The starting design is a 112-residue nanobody against an S24 family peptidase from Paraburkholderia. Residues are numbered sequentially along each chain, with no antibody numbering scheme.

Target sequence: MDASKARPVFVVDTSRSLENEEQYAGDSKPVSSVKYASIATDDPGAFLIPVTDATMSPRYRPGEHVLVEPGEKYEAGDDVYVQLRRGERMIRELMSLDGLAIELAAHNCPGEPRVRIPLSDVQFIYYVSHAVPPRRIKTLSLG

Starting nanobody: EVQLVESGGGLVQAGGSLRLSCVASGITIKNRIMAWYRQPPGNERDWVATIPRSATLYADSVKGRFTVSRDNAKNTLYLQMNSLEPEDTATYYCWDDEKRIWGQGTLVTVSS

Folding the sequences together gives this model.
């Protein structure tokens, strides 16, 4: 890790759609704090999301965060953060991609079939770089 | 269409000050995570500061000398640069974290 490239990377609230920026930015309530980690990344758009279940264990364990790098290319064999147009979001291994669909698999579901999702149902697919342990997460009070 | 337009760069003597502006259109900057980066000649783009609403995080090399502020009425992000040094010479870029867009950059040259 090149510490000279480290910068704050923020945790994104996964309960909201990233598509609707005005909604996402929150007309409703001021945010009293934000969580972040100092991470060396070449992607200025990188963000963190919490790991909330065991579907990708042991690679990504509940209580950790993962670094998402939207500007990085992804390919079959990579882990990805996927949002469906209906709002569902997941961290999965990308098994294959063709011009019509993606195939996804969970790491911690032996015997489960790959799930094929039409690209018409997909809002975004972003590259997942690595896990960030809980001790690296800092809280910044916003007043 | 979302745009960020930086201005205020120029030539300044070491020890001097400059104030950079980043005017946003197509978005409202209030409560957005925004940042300043800089790219020294022949080098990669380096992080300078991030304002994740009201508090600001600074790179160690600029802490105490640079201040970020925003003017919501003018939809403008500012970078006040004081005690400038030749190593601050760079093209300075405004960045919006949610749209993941850059401005065009504004050049700052600090002469010794």
């Amino acid at each position: 890790m090149d510490a000279s490239k480290a910068r704050p990377v923020f945790v994104v609230d996964t309960s909201r759609s990233l598509e609707n920026e005005e909604q996402y930015a929150g007309d409703s309530k001021p945010v009293s704090s934000v969580k972040y980690a100092s991470i060396a990344t070449d992607d200025p758009g990188a963000f963190l999301i919490p790991v909330t279940d065991a579907t990708m264990s042991p690679r990504y364990r509940p209580g950790e965060h993962v670094l998402v790098e939207p500007g990085e290319k992804y390919e079959a064999g990579d882990d990805v953060y996927v949002q469906l147009r209906r709002g569902e979001r997941m961290i999965r291994e990308l098994m294959s991609l063709d011009g019509l669909a993606i195939e996804l698999a969970a790491h911690n579901c032996p015997g489960e079939p790959r799930v094929r999702i039409p690209l018409s149902d997909v809002q975004f697919i972003y590259y997942v770089s690595h896990a960030v342990p809980p001790r690296r997460i800092k809280t910044l009070s916003l007043g | 269409e979302v745009q960020l337009v930086e201005s205020g760069g120029g030539l300044v003597q070491a020890g001097g000050s400059l104030r950079l502006s980043c005017v946003a259109s197509g978005i409202t900057i209030k409560n957005r995570i925004m940042a300043w980066y800089r790219q020294p000649p022949g080098n990669e783009r380096d992080w300078v500061a991030t304002i994740p609403r009201s508090a600001t995080l600074y790179a160690d090399s600029v802490k105490g000398r640079f201040t970020v502020s925003r003017d919501n009425a003018k939809n403008t992000l500012y970078l006040q640069m004081n005690s400038l040094e030749p190593e601050d010479t760079a093209t300075y870029y405004c960045w919006d974290d949610e749209k993941r867009i850059w401005g065009q950059g504004t050049l700052v040259t600090v002469s010794s």

The nanobody meets the target with its framework as well as its CDR loops. Its Ile33, Thr50 and Pro52 gather around the target's Phe10, while its Trp47 and Leu57 cover Pro8 on the same target strand. Its Trp95 and Trp102 rest against a target loop at Pro44. Polar contacts include hydrogen bonds from binder Tyr37 to target Arg7 and from binder Arg100 to target Tyr126, along with a salt bridge from binder Arg32 to target Glu21.

All structures and outcomes here are computed predictions, with no experimental confirmation. Each mutant is built on, and compared with, the best design so far, called the template.

With the starting design as the baseline, W95F sharply lowers predicted affinity. Trp95, in CDR3, lies against the target's Pro44 and Gly45 and forms a hydrogen bond to the Pro44 backbone. Phenylalanine keeps an aromatic ring but is smaller and has no NH to donate, so either the lost bond or the lost surface could matter. The mutant cannot be placed reliably on the target, and Trp95 stays.

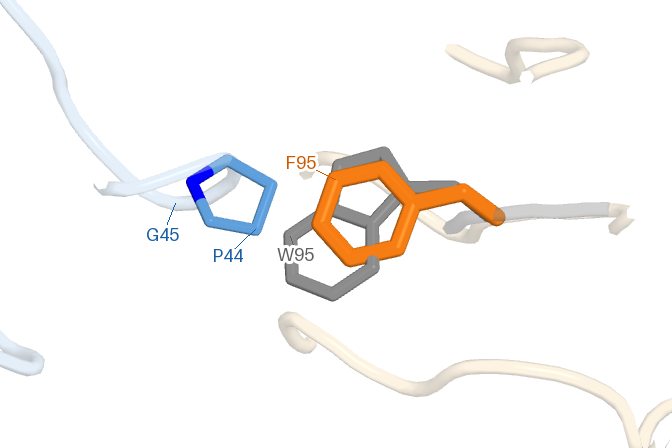
W95F laid onto the earlier design's pose, with the old side chain in gray, the new one in orange and target Pro44 and Gly45 in blue. Here and below, any dashes link polar atoms that lie close in one sampled model; the discussion ignores those that don't recur across predictions.

Predicted affinity for L57V is severely compromised. In CDR2, Leu57 reaches a hydrophobic patch formed by the target's Pro8, Tyr36 and Leu140. Valine is also hydrophobic, but it is shorter and branches next to the backbone, so it probably cannot span the patch. There is no dependable model of the mutant complex to confirm this, and the mutation is dropped.

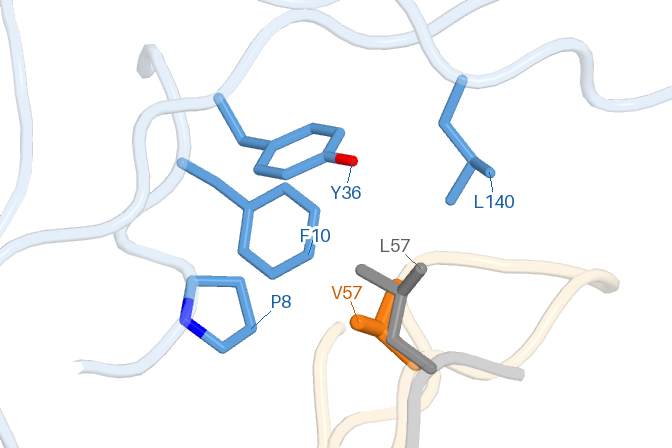
L57V with target Pro8, Phe10, Tyr36 and Leu140.

In this model, P52D appears to leave the nanobody worse at binding. Pro52, also in CDR2, sits against the target's Phe10 and Val34. With aspartate, the binding arrangement becomes uncertain. One plausible cost is that a short side chain holds its negative charge close to nonpolar surface, where water has trouble reaching it. The template keeps its proline.

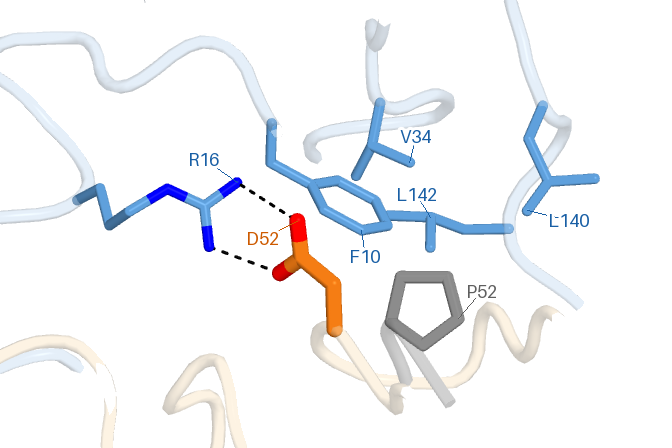
P52D with target Phe10, Arg16, Val34, Leu140 and Leu142.

The modeled complex suggests that D97F tightens binding. Asp97 in CDR3 only grazes the target's Pro44, whereas the new ring settles against target Val12 and Phe47. Contacts appear elsewhere too, between binder Tyr37 and target Pro44 and between binder Pro52 and target Leu142. The gain could come from added packing, from removing a charge beside hydrophobic residues, or from both. This mutant becomes the template.

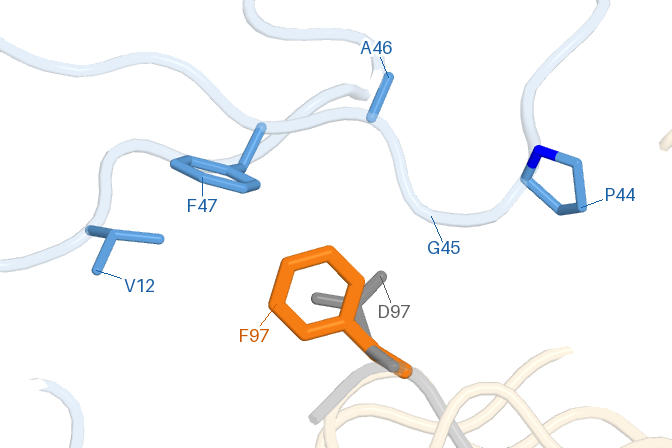
D97F with target Val12, Pro44, Gly45, Ala46 and Phe47.

The nanobody carrying K99N roughly matches the template in predicted binding. Although position 99 belongs to CDR3, neither lysine nor asparagine makes a lasting contact with the target, which probably explains why the charge is dispensable. Lys99 is retained.

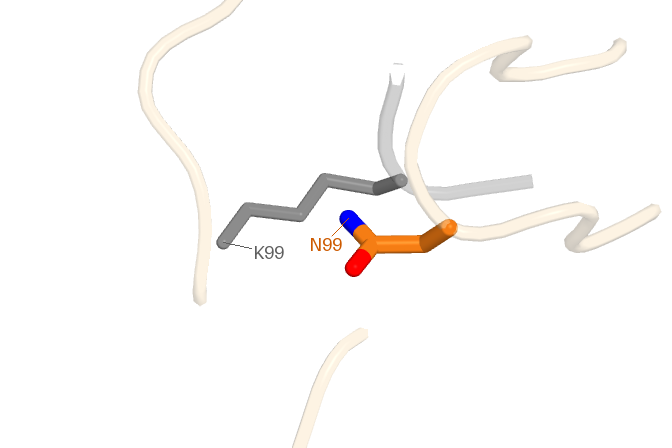
K99N, with no target residue near enough to draw.

Relative to the template, S54I lowers predicted affinity. Ser54 in CDR2 brushes Leu142 and Gly143 at the target's C-terminus, and isoleucine manages only a glancing contact with Leu142. Such light contacts do not explain the loss, though a bulky, branched residue might suit the loop's shape less well than serine. The mutation is set aside.

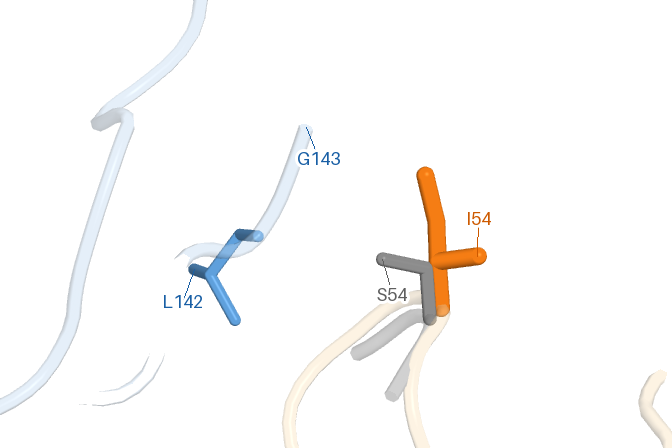
S54I with target Leu142 and Gly143.

Predicted affinity for L57F is improved. Phenylalanine touches the same target residues as leucine: Pro8, Tyr36 and Leu140. Its larger, flat ring probably covers them more fully, which fits the poor result with the smaller valine, and aromatic rings generally pair well with proline and tyrosine. The gain comes even though binder Asp46 loses a salt bridge to target Lys5 and binder Pro52 loses its contact with target Leu142. The template now carries D97F+L57F.

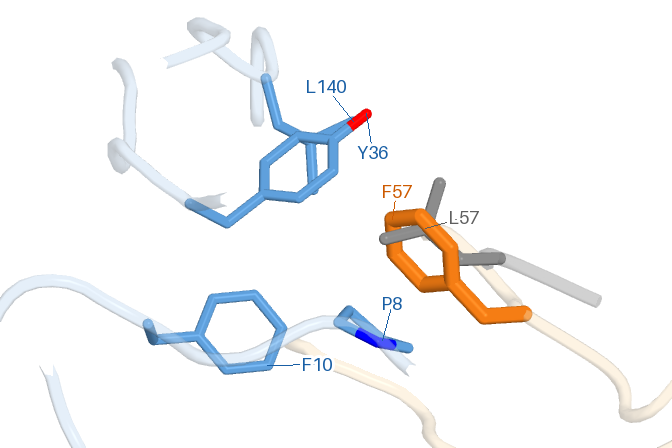
L57F with target Pro8, Phe10, Tyr36 and Leu140.

In the prediction, E98I leaves the nanobody no better or worse at binding. Glu98 in CDR3 lies just within reach of the target's Glu21, a like charge. Isoleucine removes that pairing and leans on target Leu18 instead. Both changes sound favorable, yet they bring no clear benefit, and the template is unchanged.

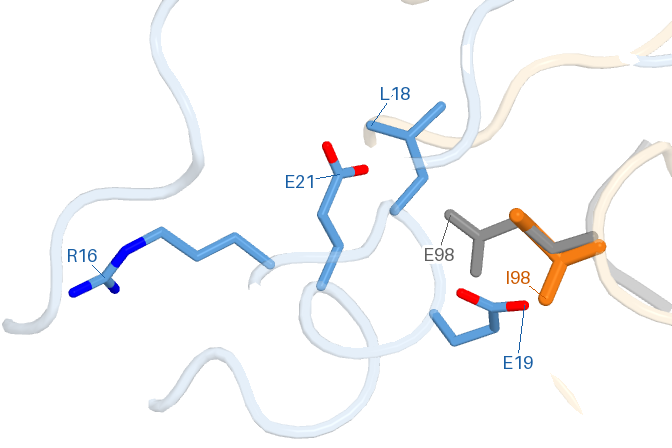
E98I with target Arg16, Leu18, Glu19 and Glu21.

Modeling suggests that F57R greatly loosens binding. The ring that covers the target's Pro8, Tyr36 and Leu140 gives way to a flexible, charged side chain, and no convincing complex emerges. Arginine has plenty of length, so reach alone seems insufficient. Taken with valine, leucine and phenylalanine, it points to a patch that wants hydrophobic bulk. Phe57 stays.

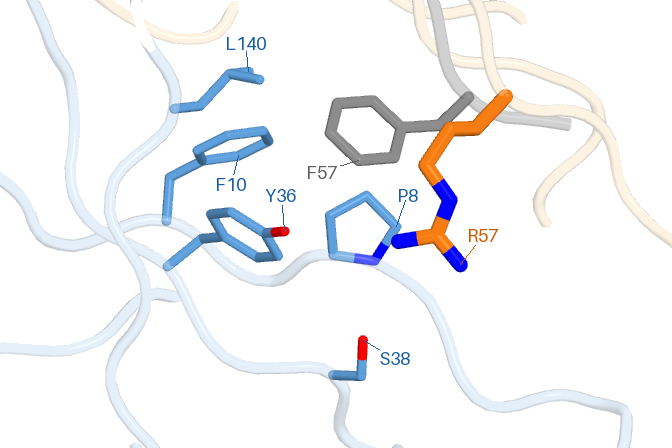
F57R with target Pro8, Phe10, Tyr36, Ser38 and Leu140.

The E98Y mutant is predicted to bind about as well as the template. Where glutamate barely reaches the target's Glu21, tyrosine lies against target Leu18, Glu21 and Tyr24. As with isoleucine, extra contact does not translate into a gain, suggesting that this part of the target contributes little. Glu98 remains.

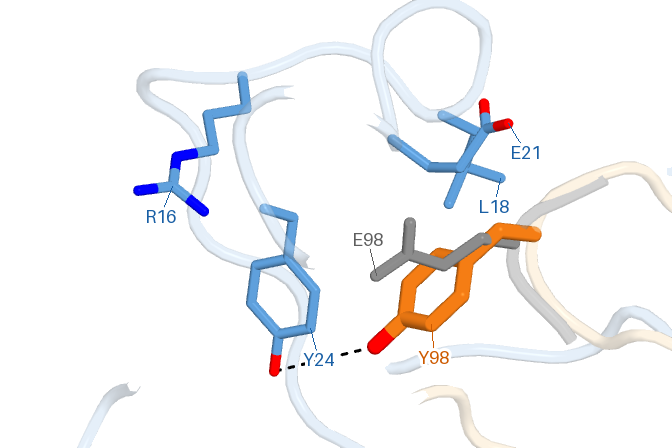
E98Y with target Arg16, Leu18, Glu21 and Tyr24.

Against the template, T28S keeps predicted affinity at baseline. This CDR1 position has no persistent contact with the target before or after the mutation. Removing a methyl group while keeping the hydroxyl is a mild change, and it is not carried forward.

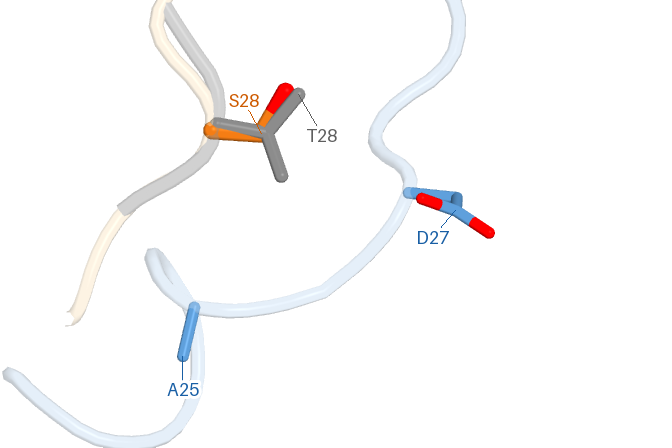
T28S with target Ala25 and Asp27.

For R32N, predicted affinity is improved. Arg32 in CDR1 forms a salt bridge with target Glu21 in the starting design, but in the current template it merely skims target Gly26. Asparagine makes no stable target contact, so the contacts do not account for the gain. Perhaps a long, charged side chain without a partner is a burden here, or asparagine better supports the loop. The template becomes D97F+L57F+R32N.

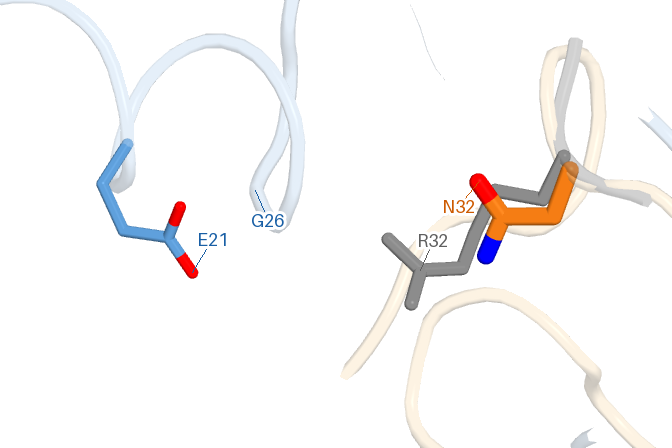
R32N with target Glu21 and Gly26.

In this model, F97V appears to leave binding about where it is. Phe97 rests on the target's Gly45 and Phe47 in the current template, while valine has no consistent target contact. That the ring can go at no clear cost suggests the earlier D97F gain owes more to removing aspartate than to aromatic packing, although the two comparisons use different templates. Phe97 is kept.

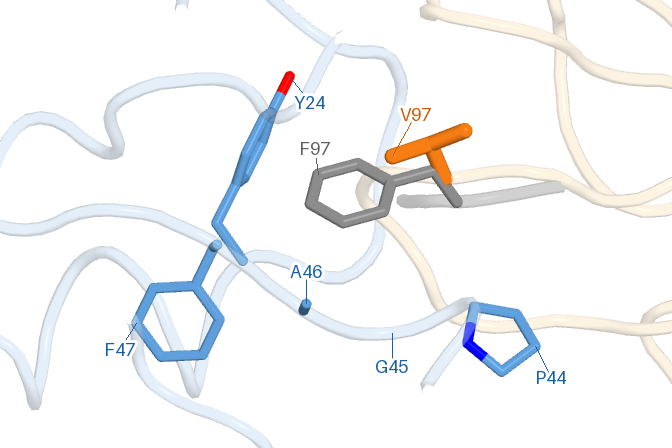
F97V with target Tyr24, Pro44, Gly45, Ala46 and Phe47.

The modeled complex suggests that T50L weakens binding by a wide margin. Thr50 in CDR2 sits against the target's Pro8 and Phe10, and leucine touches the same pair, so the list of partners offers no explanation. The position is in the middle of the interface, where a larger side chain may crowd its neighbors. Threonine's hydroxyl or its preference for a strand conformation could also matter. Thr50 stays.

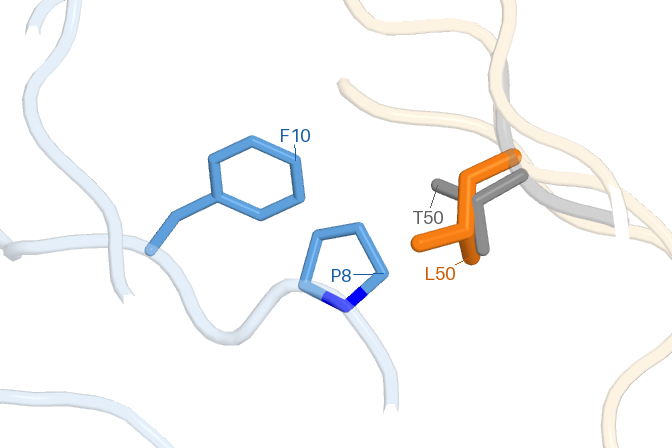
T50L with target Pro8 and Phe10.

The nanobody carrying I33V underperforms the template in predicted binding. Both side chains reach from CDR1 to the target's Phe10, but valine is one carbon smaller, and the mutant also loses the contact between binder Pro52 and target Leu140. The packing around Phe10 seems sensitive to even a small loss of volume. Ile33 is retained.

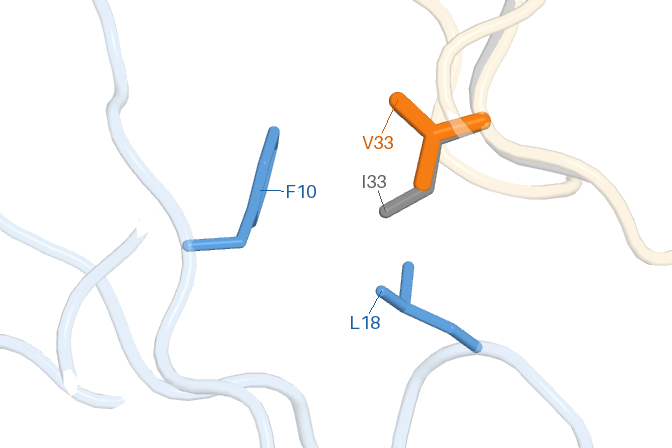
I33V with target Phe10 and Leu18, the old binder laid onto the new pose.

With the template as the baseline, P52K leaves predicted affinity about level. Proline contacts the target's Phe10 and Leu140, whereas lysine contacts Phe10 and Val34, and the nanobody shifts on the target. Binder Phe57 picks up target Phe10, binder Ala55 and Phe57 both leave target Leu140, and binder Arg53 loses its hydrogen bond to target Val31. Unlike aspartate, lysine can offer a hydrocarbon stretch while holding its charge farther away, which may explain why it is tolerated. Pro52 stays in the template.

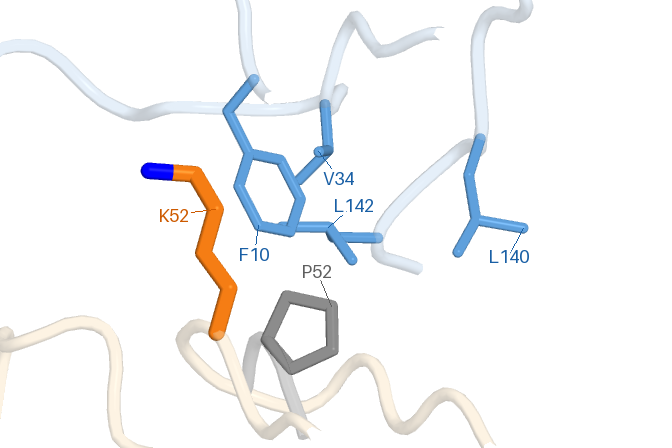
P52K with target Phe10, Val34, Leu140 and Leu142.

Predicted affinity for R53G is essentially unaltered. Arg53 in CDR2 donates a hydrogen bond to the backbone of target Val31 and lies along target Leu142. Glycine keeps only a faint touch on Leu142, while binder Asn31 gains a contact with target Lys29. That new contact may compensate, or the arginine may contribute little to begin with. The mutation is not adopted.

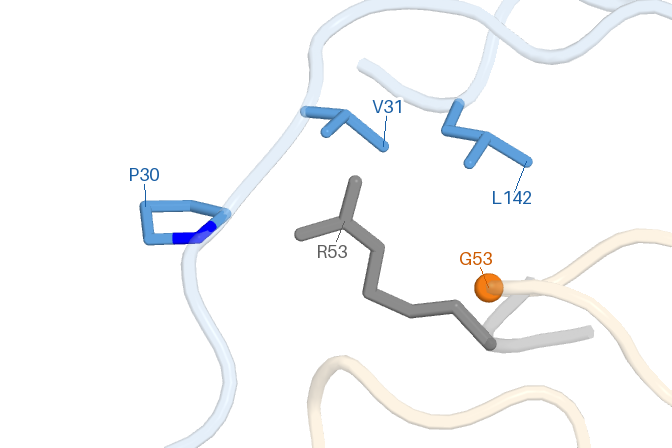
R53G with target Pro30, Val31 and Leu142.

The best design overall is R32N+L57F+D97F. It has a confidently modeled interface and is predicted to bind far better than the starting nanobody.

Final nanobody: EVQLVESGGGLVQAGGSLRLSCVASGITIKNNIMAWYRQPPGNERDWVATIPRSATFYADSVKGRFTVSRDNAKNTLYLQMNSLEPEDTATYYCWDFEKRIWGQGTLVTVSS

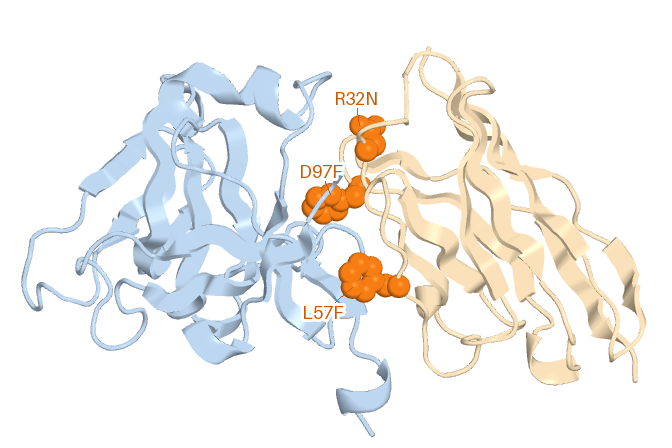
The whole final complex, with the target in pale blue, the binder in pale orange and the side chains of R32N+L57F+D97F as orange spheres.

For this target, the predictions favor closely fitted, largely nonpolar packing over Pro8, Phe10, Tyr36 and Leu140. Binder position 57 does best with phenylalanine among the residues tried, and poorly with short valine or charged arginine. Around the target's Phe10, size appears to matter in both directions: the binder's Ile33 is preferred to a smaller valine, and its Thr50 is strongly preferred to a larger leucine. Binder position 52 accepts proline or lysine, while aspartate is disfavored.

At the target's Pro44 loop, the predictions favor keeping the binder's Trp95, with its broad ring and hydrogen bond to the backbone, and placing a nonpolar residue rather than aspartate at binder position 97. The binder's Tyr37, Trp47, Arg100 and Trp102 also line the modeled interface, though no mutant tests them.

Toward the edges of the binder's footprint, the predictions prefer asparagine to arginine at position 32 and serine to isoleucine at 54, and they are indifferent to the mutations tried at 28, 53, 98 and 99. They give little reason to chase extra contacts at the rim, and they most strongly discourage poorly fitting side chains at binder positions 50, 57 and 95.